# Shaping a nanobody against the glycine cleavage system H protein

The target is a bacterial glycine cleavage system H protein: MNLPNDCLYTPADQWLRREGDVLTIGITEYGQNELGELVLVELPEAGTNVRAGASFGVVESVKSVSELVSPIAGKVVSSNEAVAGEPTLVNDSPFEEGWLVRIAIEGELPTGLMSPAAYAAFRKL

The starting binder is a nanobody of 122 residues: EVQLQASGGGFVQPGGSLRLSCAASGATSSNSTQGWFRQAPGKEREFVSAISGGGAPVHYYADSVKGRFTISRDNSKNTVYLQMNSLRAEDTATYYCAWIENDPDDDAKIYWGQGTQVTVSS

The predicted pose of the binder on its target:
């Protein structure tokens, strides 16, 4: 299981990569494997304000429809238009081409985001 | 050392409600993520719900329970709760609470409770 060391993780099987005041959010390798092949990814427009714990988007696989819950509050800088056009990028390249959204944070990161080791233990990887 | 005591399980008819509690004793950390997992006979343990650490927590739910279950926490009592409404037969399982400590100087540690049985049956 690939778990980049430059990321933090959530119980919703998301990774967060920080570059300055911008966080990139995607779905982990474990998460995309559990969802199965994605057929639809709906992402927010740039400029959208997102509250922590609120949905920022939706993913649909052949199995189910799931909301994407934001671990942070902030303003959407950009969404990955490539993924909207080709949802399987999330399955095939979850940490690189399959990123979902970039959010400008409005403060400090919440506590309780998991290190790679914590997430691995959480999911028994 | 953290010790966890889960309680509140029982027998309930479909559509009923139960409230699970998980009280922690011993050393605790405000950075911890607390959660609930469940395991039905013959199945792997699955994630149910989690609440992140800190003063502005985020609440997470498995799709199968979203809208029916609510996780909450009372830090003054070191207790996490799972309110389960609109229960279904498929919610029948042993429910385990988990306390996930994230120590930047050490490997992550997960403490597990002994579990409490929830049975949903006519």

The site combines the target's Thr10, Pro11 and Ala12, a patch around Ser66 and Pro71, and a loop from Thr111 to Ser115 that leads into a helix bearing Ala117, Ala118, Ala121 and Phe122. The nanobody meets it with both its framework and its binding loops, CDR1, CDR2 and CDR3. Residues are numbered sequentially along each chain, not by an antibody scheme.

All structures and effects on binding here are computed predictions, not measurements. Each trial makes one edit to the incumbent, the best design so far, and is judged against it.

## The loops facing target residues 111 to 118

The binder's Thr33, in CDR1, hydrogen-bonds to the backbone of target Gly112. After Thr33Asp, how well does the nanobody bind? Probably far less well, according to the prediction. No reliable bound arrangement emerges, so the new contacts are unknown. Threonine can donate a hydrogen bond and ionized aspartate cannot, so the edit may strand a charge beside backbone oxygens.

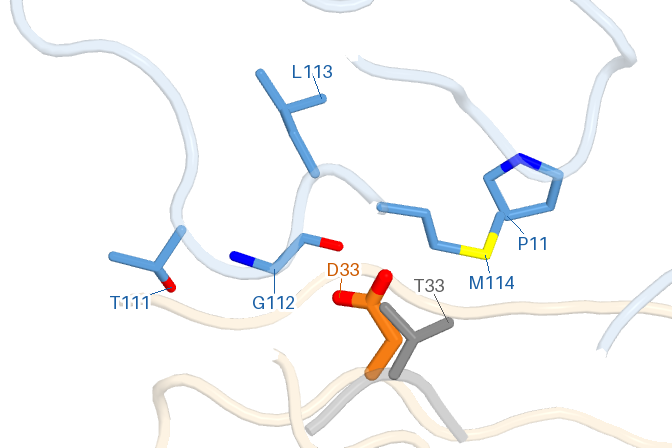
Thr33Asp near target Pro11 and Thr111 to Met114, with the old side chain gray, the new one orange and the target's residues blue. These views use one predicted model apiece and draw its polar contacts as dashes; the text goes by what most predictions agree on, which may be fewer bonds.

In CDR3, the binder's Ala108 rests against Ala117 and Ala118 of the target helix. What does Ala108Lys do to target engagement? Probably nothing appreciable, by the prediction. The lysine finds no lasting partner. The binder's Asn102 loses a hydrogen bond to target Ser115, while its Asn31 gains a backbone one to target Gly112. Such shifts may offset each other, and the long side chain can presumably escape into solvent.

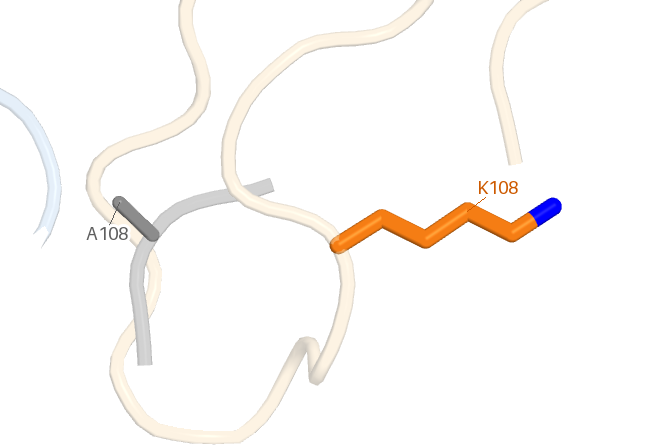
Ala108Lys, with the old binder laid onto the new pose and no target residue close enough to be drawn.

The binder's Asn31, in CDR1, only grazes target Thr111 and Gly112. Is Asn31Arg good or bad for binding? Neither, as computed. The arginine lies against Thr111 but forms no salt bridge. This looks like a peripheral position, where a little more contact counts for little.

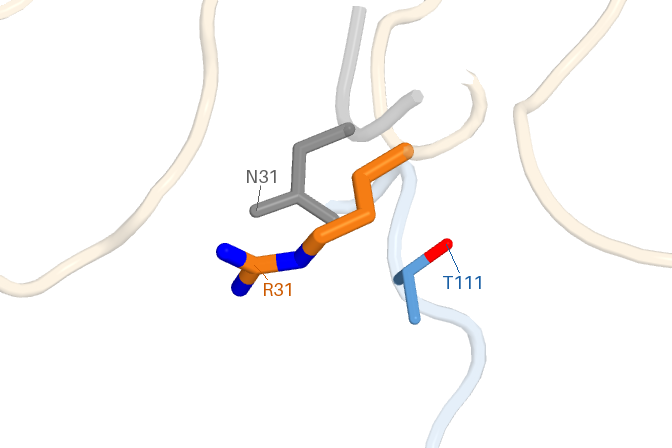
Asn31Arg beside target Thr111.

In CDR2, the binder's Gly53 makes a backbone hydrogen bond to target Thr111. If we swap in Gly53Phe, does the nanobody hold on any differently? Not really; the modelled hold is much as before. The hydrogen bond goes, and the phenylalanine only brushes Thr111 and target Gly112, while the binder's Asn102 trades a bond to target Ser115 for one to the Gly112 backbone. There seems to be room for a ring here, but little for it to grip.

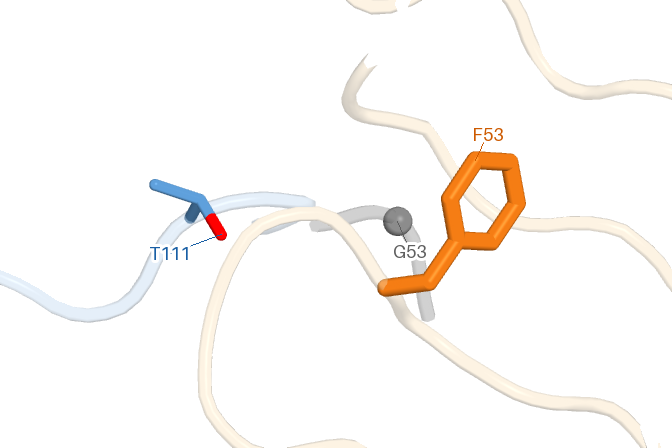
Gly53Phe beside target Thr111.

The binder's Asn102, in CDR3, hydrogen-bonds to target Ser115 and the backbone of target Leu113. Does Asn102Tyr make the binder less effective? Yes, it is predicted to be less effective. Tyrosine leans on Leu113 but keeps neither bond. A compact amide probably suits the exposed polar groups of this loop better than a large ring does.

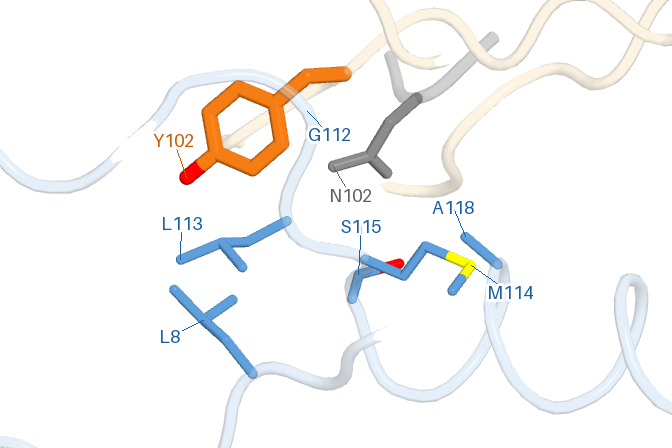
Asn102Tyr among target Leu8, Gly112 to Ser115 and Ala118.

## The nonpolar contacts with target Pro11, Pro71 and Phe122

The binder's Ala50, in CDR2, sits against the ring of target Pro11. How well does it bind after Ala50Ser? Far less well, the prediction suggests. The complex no longer settles into a trustworthy pose. Serine adds only a hydroxyl, but a proline ring offers it no hydrogen bond, and burying an unpaired polar group is a plausible cost.

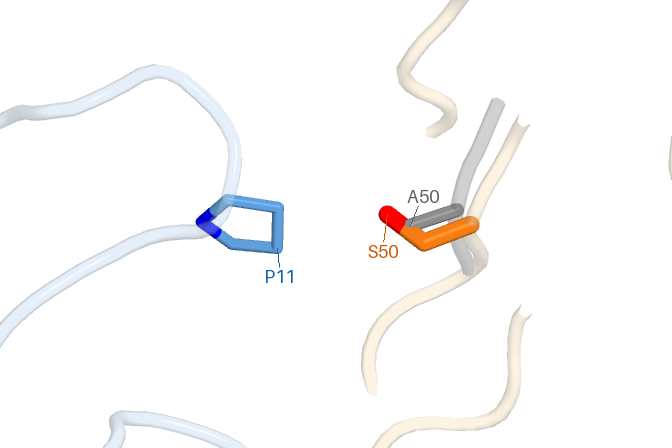
Ala50Ser beside target Pro11.

Also in CDR2, the binder's Val58 touches target Pro71. What follows for target engagement from Val58Thr? Much weaker engagement is predicted. There is no dependable pose from which to read contacts. Threonine has nearly the shape of valine, with a hydroxyl in place of a methyl, so polarity is a likelier culprit than size.

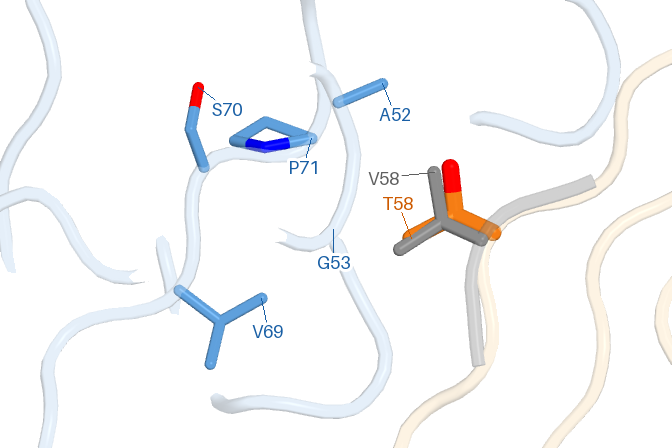
Val58Thr near target Ala52, Gly53 and Val69 to Pro71.

The binder's Ile100, in CDR3, nestles against target Phe122. Is Ile100Trp good or bad for binding? Bad, in the prediction. Tryptophan keeps Phe122 and reaches target Met114, and the binder's Asn102 gains contact with target Gly112 and Leu113. However, Asn102 loses a hydrogen bond to target Ser115, and the binder's Ala50 parts from target Pro11. The larger ring may win its contacts by displacing its neighbors. The starting design remains the incumbent.

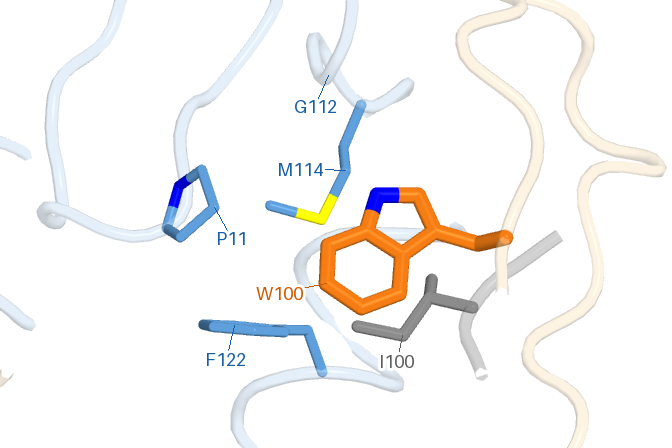
Ile100Trp among target Pro11, Gly112, Met114 and Phe122.

## CDR2 and the surrounding interface

The binder's Ser52 makes only glancing contact with target Thr111. Does the Ser52Ala variant hold on any differently? Yes, it is predicted to hold on better, and it becomes the incumbent. Alanine lightly touches Thr111 and target Gly112, while the binder's Val58 loses contact with target Pro71. These changes hardly explain the gain. One possibility is that a small nonpolar group sits here more comfortably than a hydroxyl with no target partner.

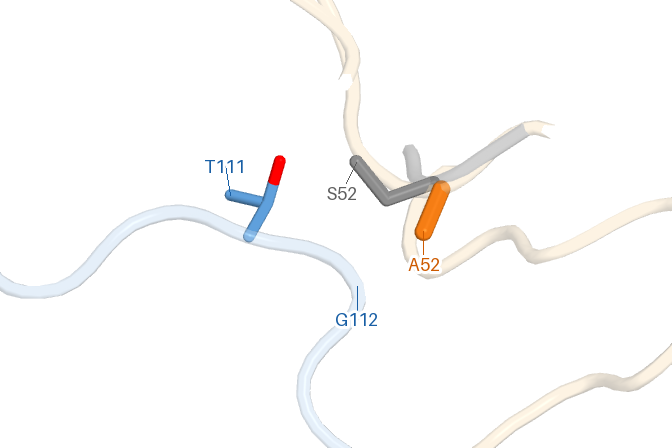
Ser52Ala beside target Thr111 and Gly112.

In this incumbent, the binder's Ala50 still meets target Pro11. Does Ala50Pro make it less effective? Yes, far less effective, as modelled. Yet the proline still touches Pro11, and the binder's Thr33 and Val58 gain contact with target Met114 and Pro71, respectively. The contacts do not account for the loss. Proline lacks a backbone NH and restricts the chain, so it may strain the strand that supports CDR2.

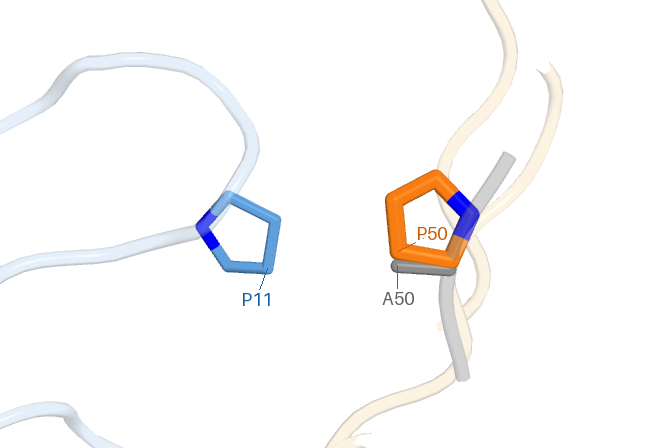
Ala50Pro beside target Pro11.

Over in CDR3, the binder's Asp106 skims target Ser115 and Ala117. How well does the nanobody bind after Asp106Glu? Probably about as well as before, going by the prediction. Glutamate just reaches Ala117, and the binder's Val58 regains target Pro71. Lengthening an acid at the rim, with no positive partner to meet, would be expected to matter little.

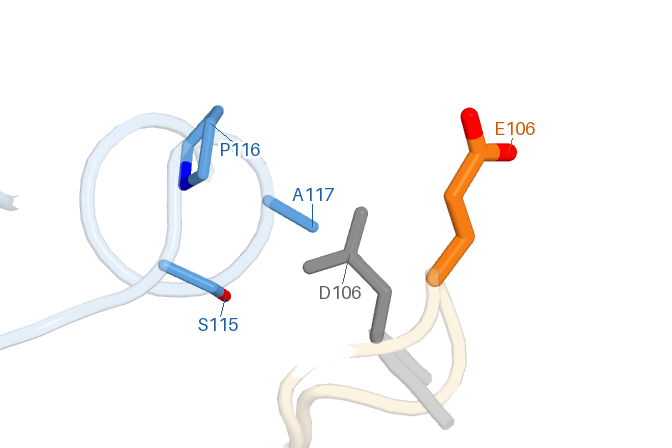
Asp106Glu near target Ser115, Pro116 and Ala117.

The binder's Gly54 hydrogen-bonds through its backbone to target Thr111. What is the consequence of Gly54Asp for target engagement? Much stronger engagement is predicted, and this design, which also carries Ser52Ala, becomes the incumbent. Aspartate keeps the bond and adds close contact with Thr111. Elsewhere, the binder's Thr33 meets target Met114, Val58 returns to target Pro71, and Asn102 settles against target Gly112 while giving up its bond to the Leu113 backbone. No salt bridge appears, so the benefit may come from steadying a glycine-rich loop and seating the interface more snugly.

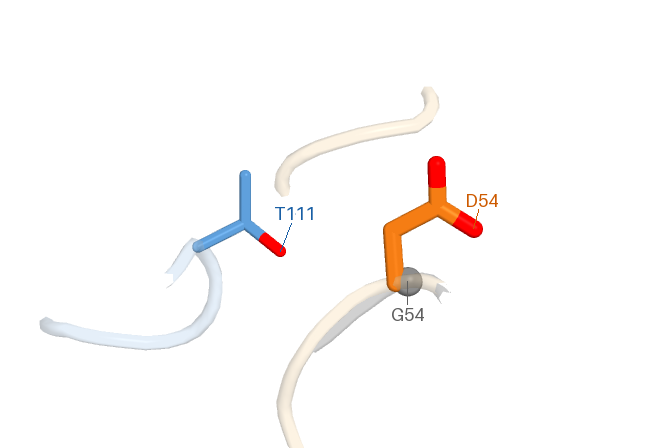
Gly54Asp beside target Thr111.

The binder's Ala50 keeps its contact with target Pro11 in the new incumbent. Is Ala50Trp good or bad for binding? It is computed to be bad. Tryptophan spans target Pro11, Met114 and Phe122, but the binder's Thr33 loses Met114 and its Asn102 draws away from target Gly112 and Leu113. The ring probably acts as a wedge. Together with serine and proline, it suggests that this position needs something small, nonpolar and easy on the backbone.

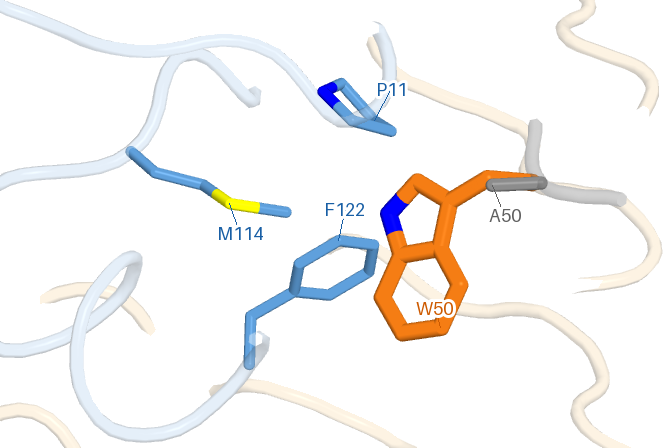
Ala50Trp among target Pro11, Met114 and Phe122.

The binder's Ala52 now fits against target Gly112. If we swap in Ala52Gly, does the hold change? Yes, the predicted hold loosens. Glycine only grazes target Thr111. The binder's Thr33 loses target Met114, and Asn102 exchanges its close fit against target Gly112 and Leu113 for a hydrogen bond to the Leu113 backbone. The binder's Arg45 also approaches the like charge of target Lys124. Since alanine outdoes both serine and glycine, its methyl probably fills a small space and steadies the loop without adding polarity.

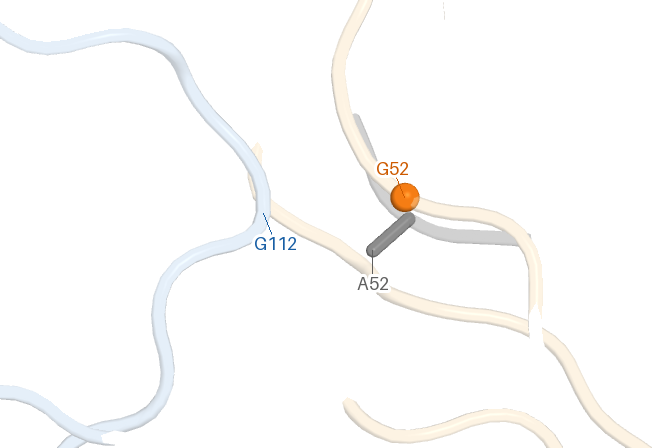
Ala52Gly beside target Gly112.

The binder's Gly53 now only lightly touches target Thr111 and Gly112. Does Gly53Pro make the binder less effective? Yes, and the predicted loss is large. Proline presses against both residues, but the binder's Asp54 loses its backbone bond to Thr111, Ala52 leaves Gly112, and Thr33 leaves target Met114. Phenylalanine is tolerated here in the starting design, so the trouble is more likely proline's constraint on the backbone than its bulk.

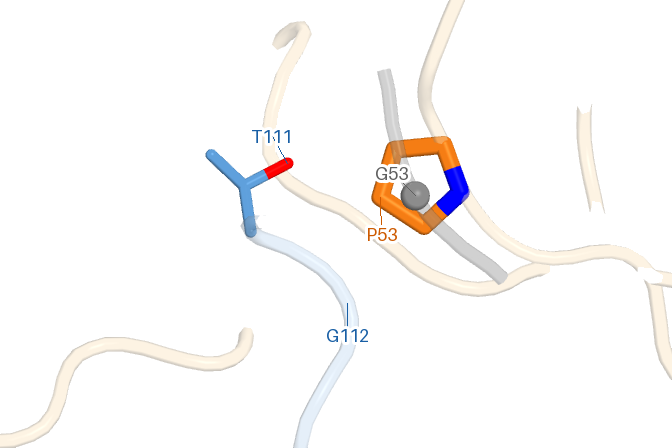
Gly53Pro beside target Thr111 and Gly112.

## CDR3 beside target Ser115

The binder's Pro104 lies at the fringe of target Ser115. After Pro104Asn, how well does it bind? About as well as before, in the prediction. The new residue makes a backbone hydrogen bond to Ser115. At an exposed edge, that bond may merely replace one with water, or be offset by the loss of proline's rigidity.

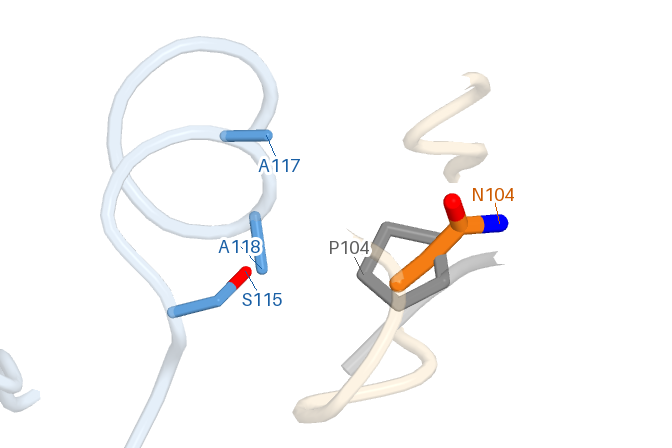
Pro104Asn near target Ser115, Ala117 and Ala118.

The binder's Asn102 now lies along target Gly112, Leu113 and Met114, with a backbone-to-backbone hydrogen bond to Ser115. What does Asn102Ile do to target engagement? It is predicted to weaken it greatly. Isoleucine makes only faint contact with those residues and target Ala118, and the bond is gone. The binder's Thr33 also loses Met114, and Arg45 nears target Lys124. As with tyrosine, a bulkier, less polar residue seems unable to follow the target loop as asparagine does.

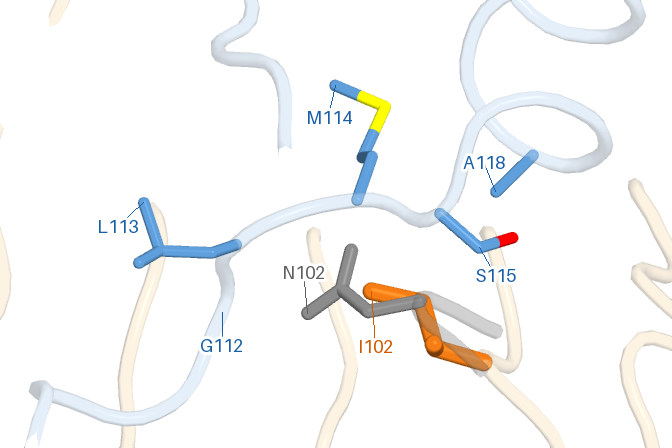
Asn102Ile near target Gly112 to Ser115 and Ala118.

## What this target wants

The best design carries Ser52Ala and Gly54Asp, and is predicted to bind far better than the start, with a confidently modelled interface: EVQLQASGGGFVQPGGSLRLSCAASGATSSNSTQGWFRQAPGKEREFVSAIAGDGAPVHYYADSVKGRFTISRDNSKNTVYLQMNSLRAEDTATYYCAWIENDPDDDAKIYWGQGTQVTVSS

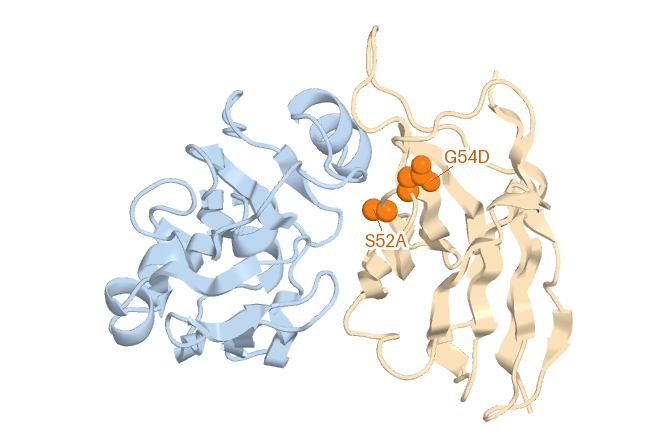
The final complex, with the target pale blue, the binder pale orange and the side chains that differ from the start as orange spheres.

The predictions favor a close fit along the target loop from Thr111 to Ser115. On the binder, that means Ala52 against Gly112, Asp54 against Thr111, Thr33 against Met114, and a compact polar Asn102 running alongside the loop.

They also favor modestly sized nonpolar side chains on the target's nonpolar surfaces: the binder's Ala50 at Pro11, Val58 near Pro71 and Ile100 at Phe122. The binder's Phe37, Phe47, Tyr60 and Ile110 add packing around target Pro11 and the helix, and its Asp63 hydrogen-bonds to target Ser66, though no trial tests these residues. Binder positions 31, 104, 106 and 108 accept the edits tried without predicted benefit, as position 53 accepts phenylalanine.

The computed outcomes argue against aspartate at binder position 33, hydroxyls at 50, 52 and 58, glycine at 52, proline at 50 and 53, tryptophan at 50 and 100, and tyrosine or isoleucine at 102. Extra contact at one position is favored only when the neighboring residues stay well seated.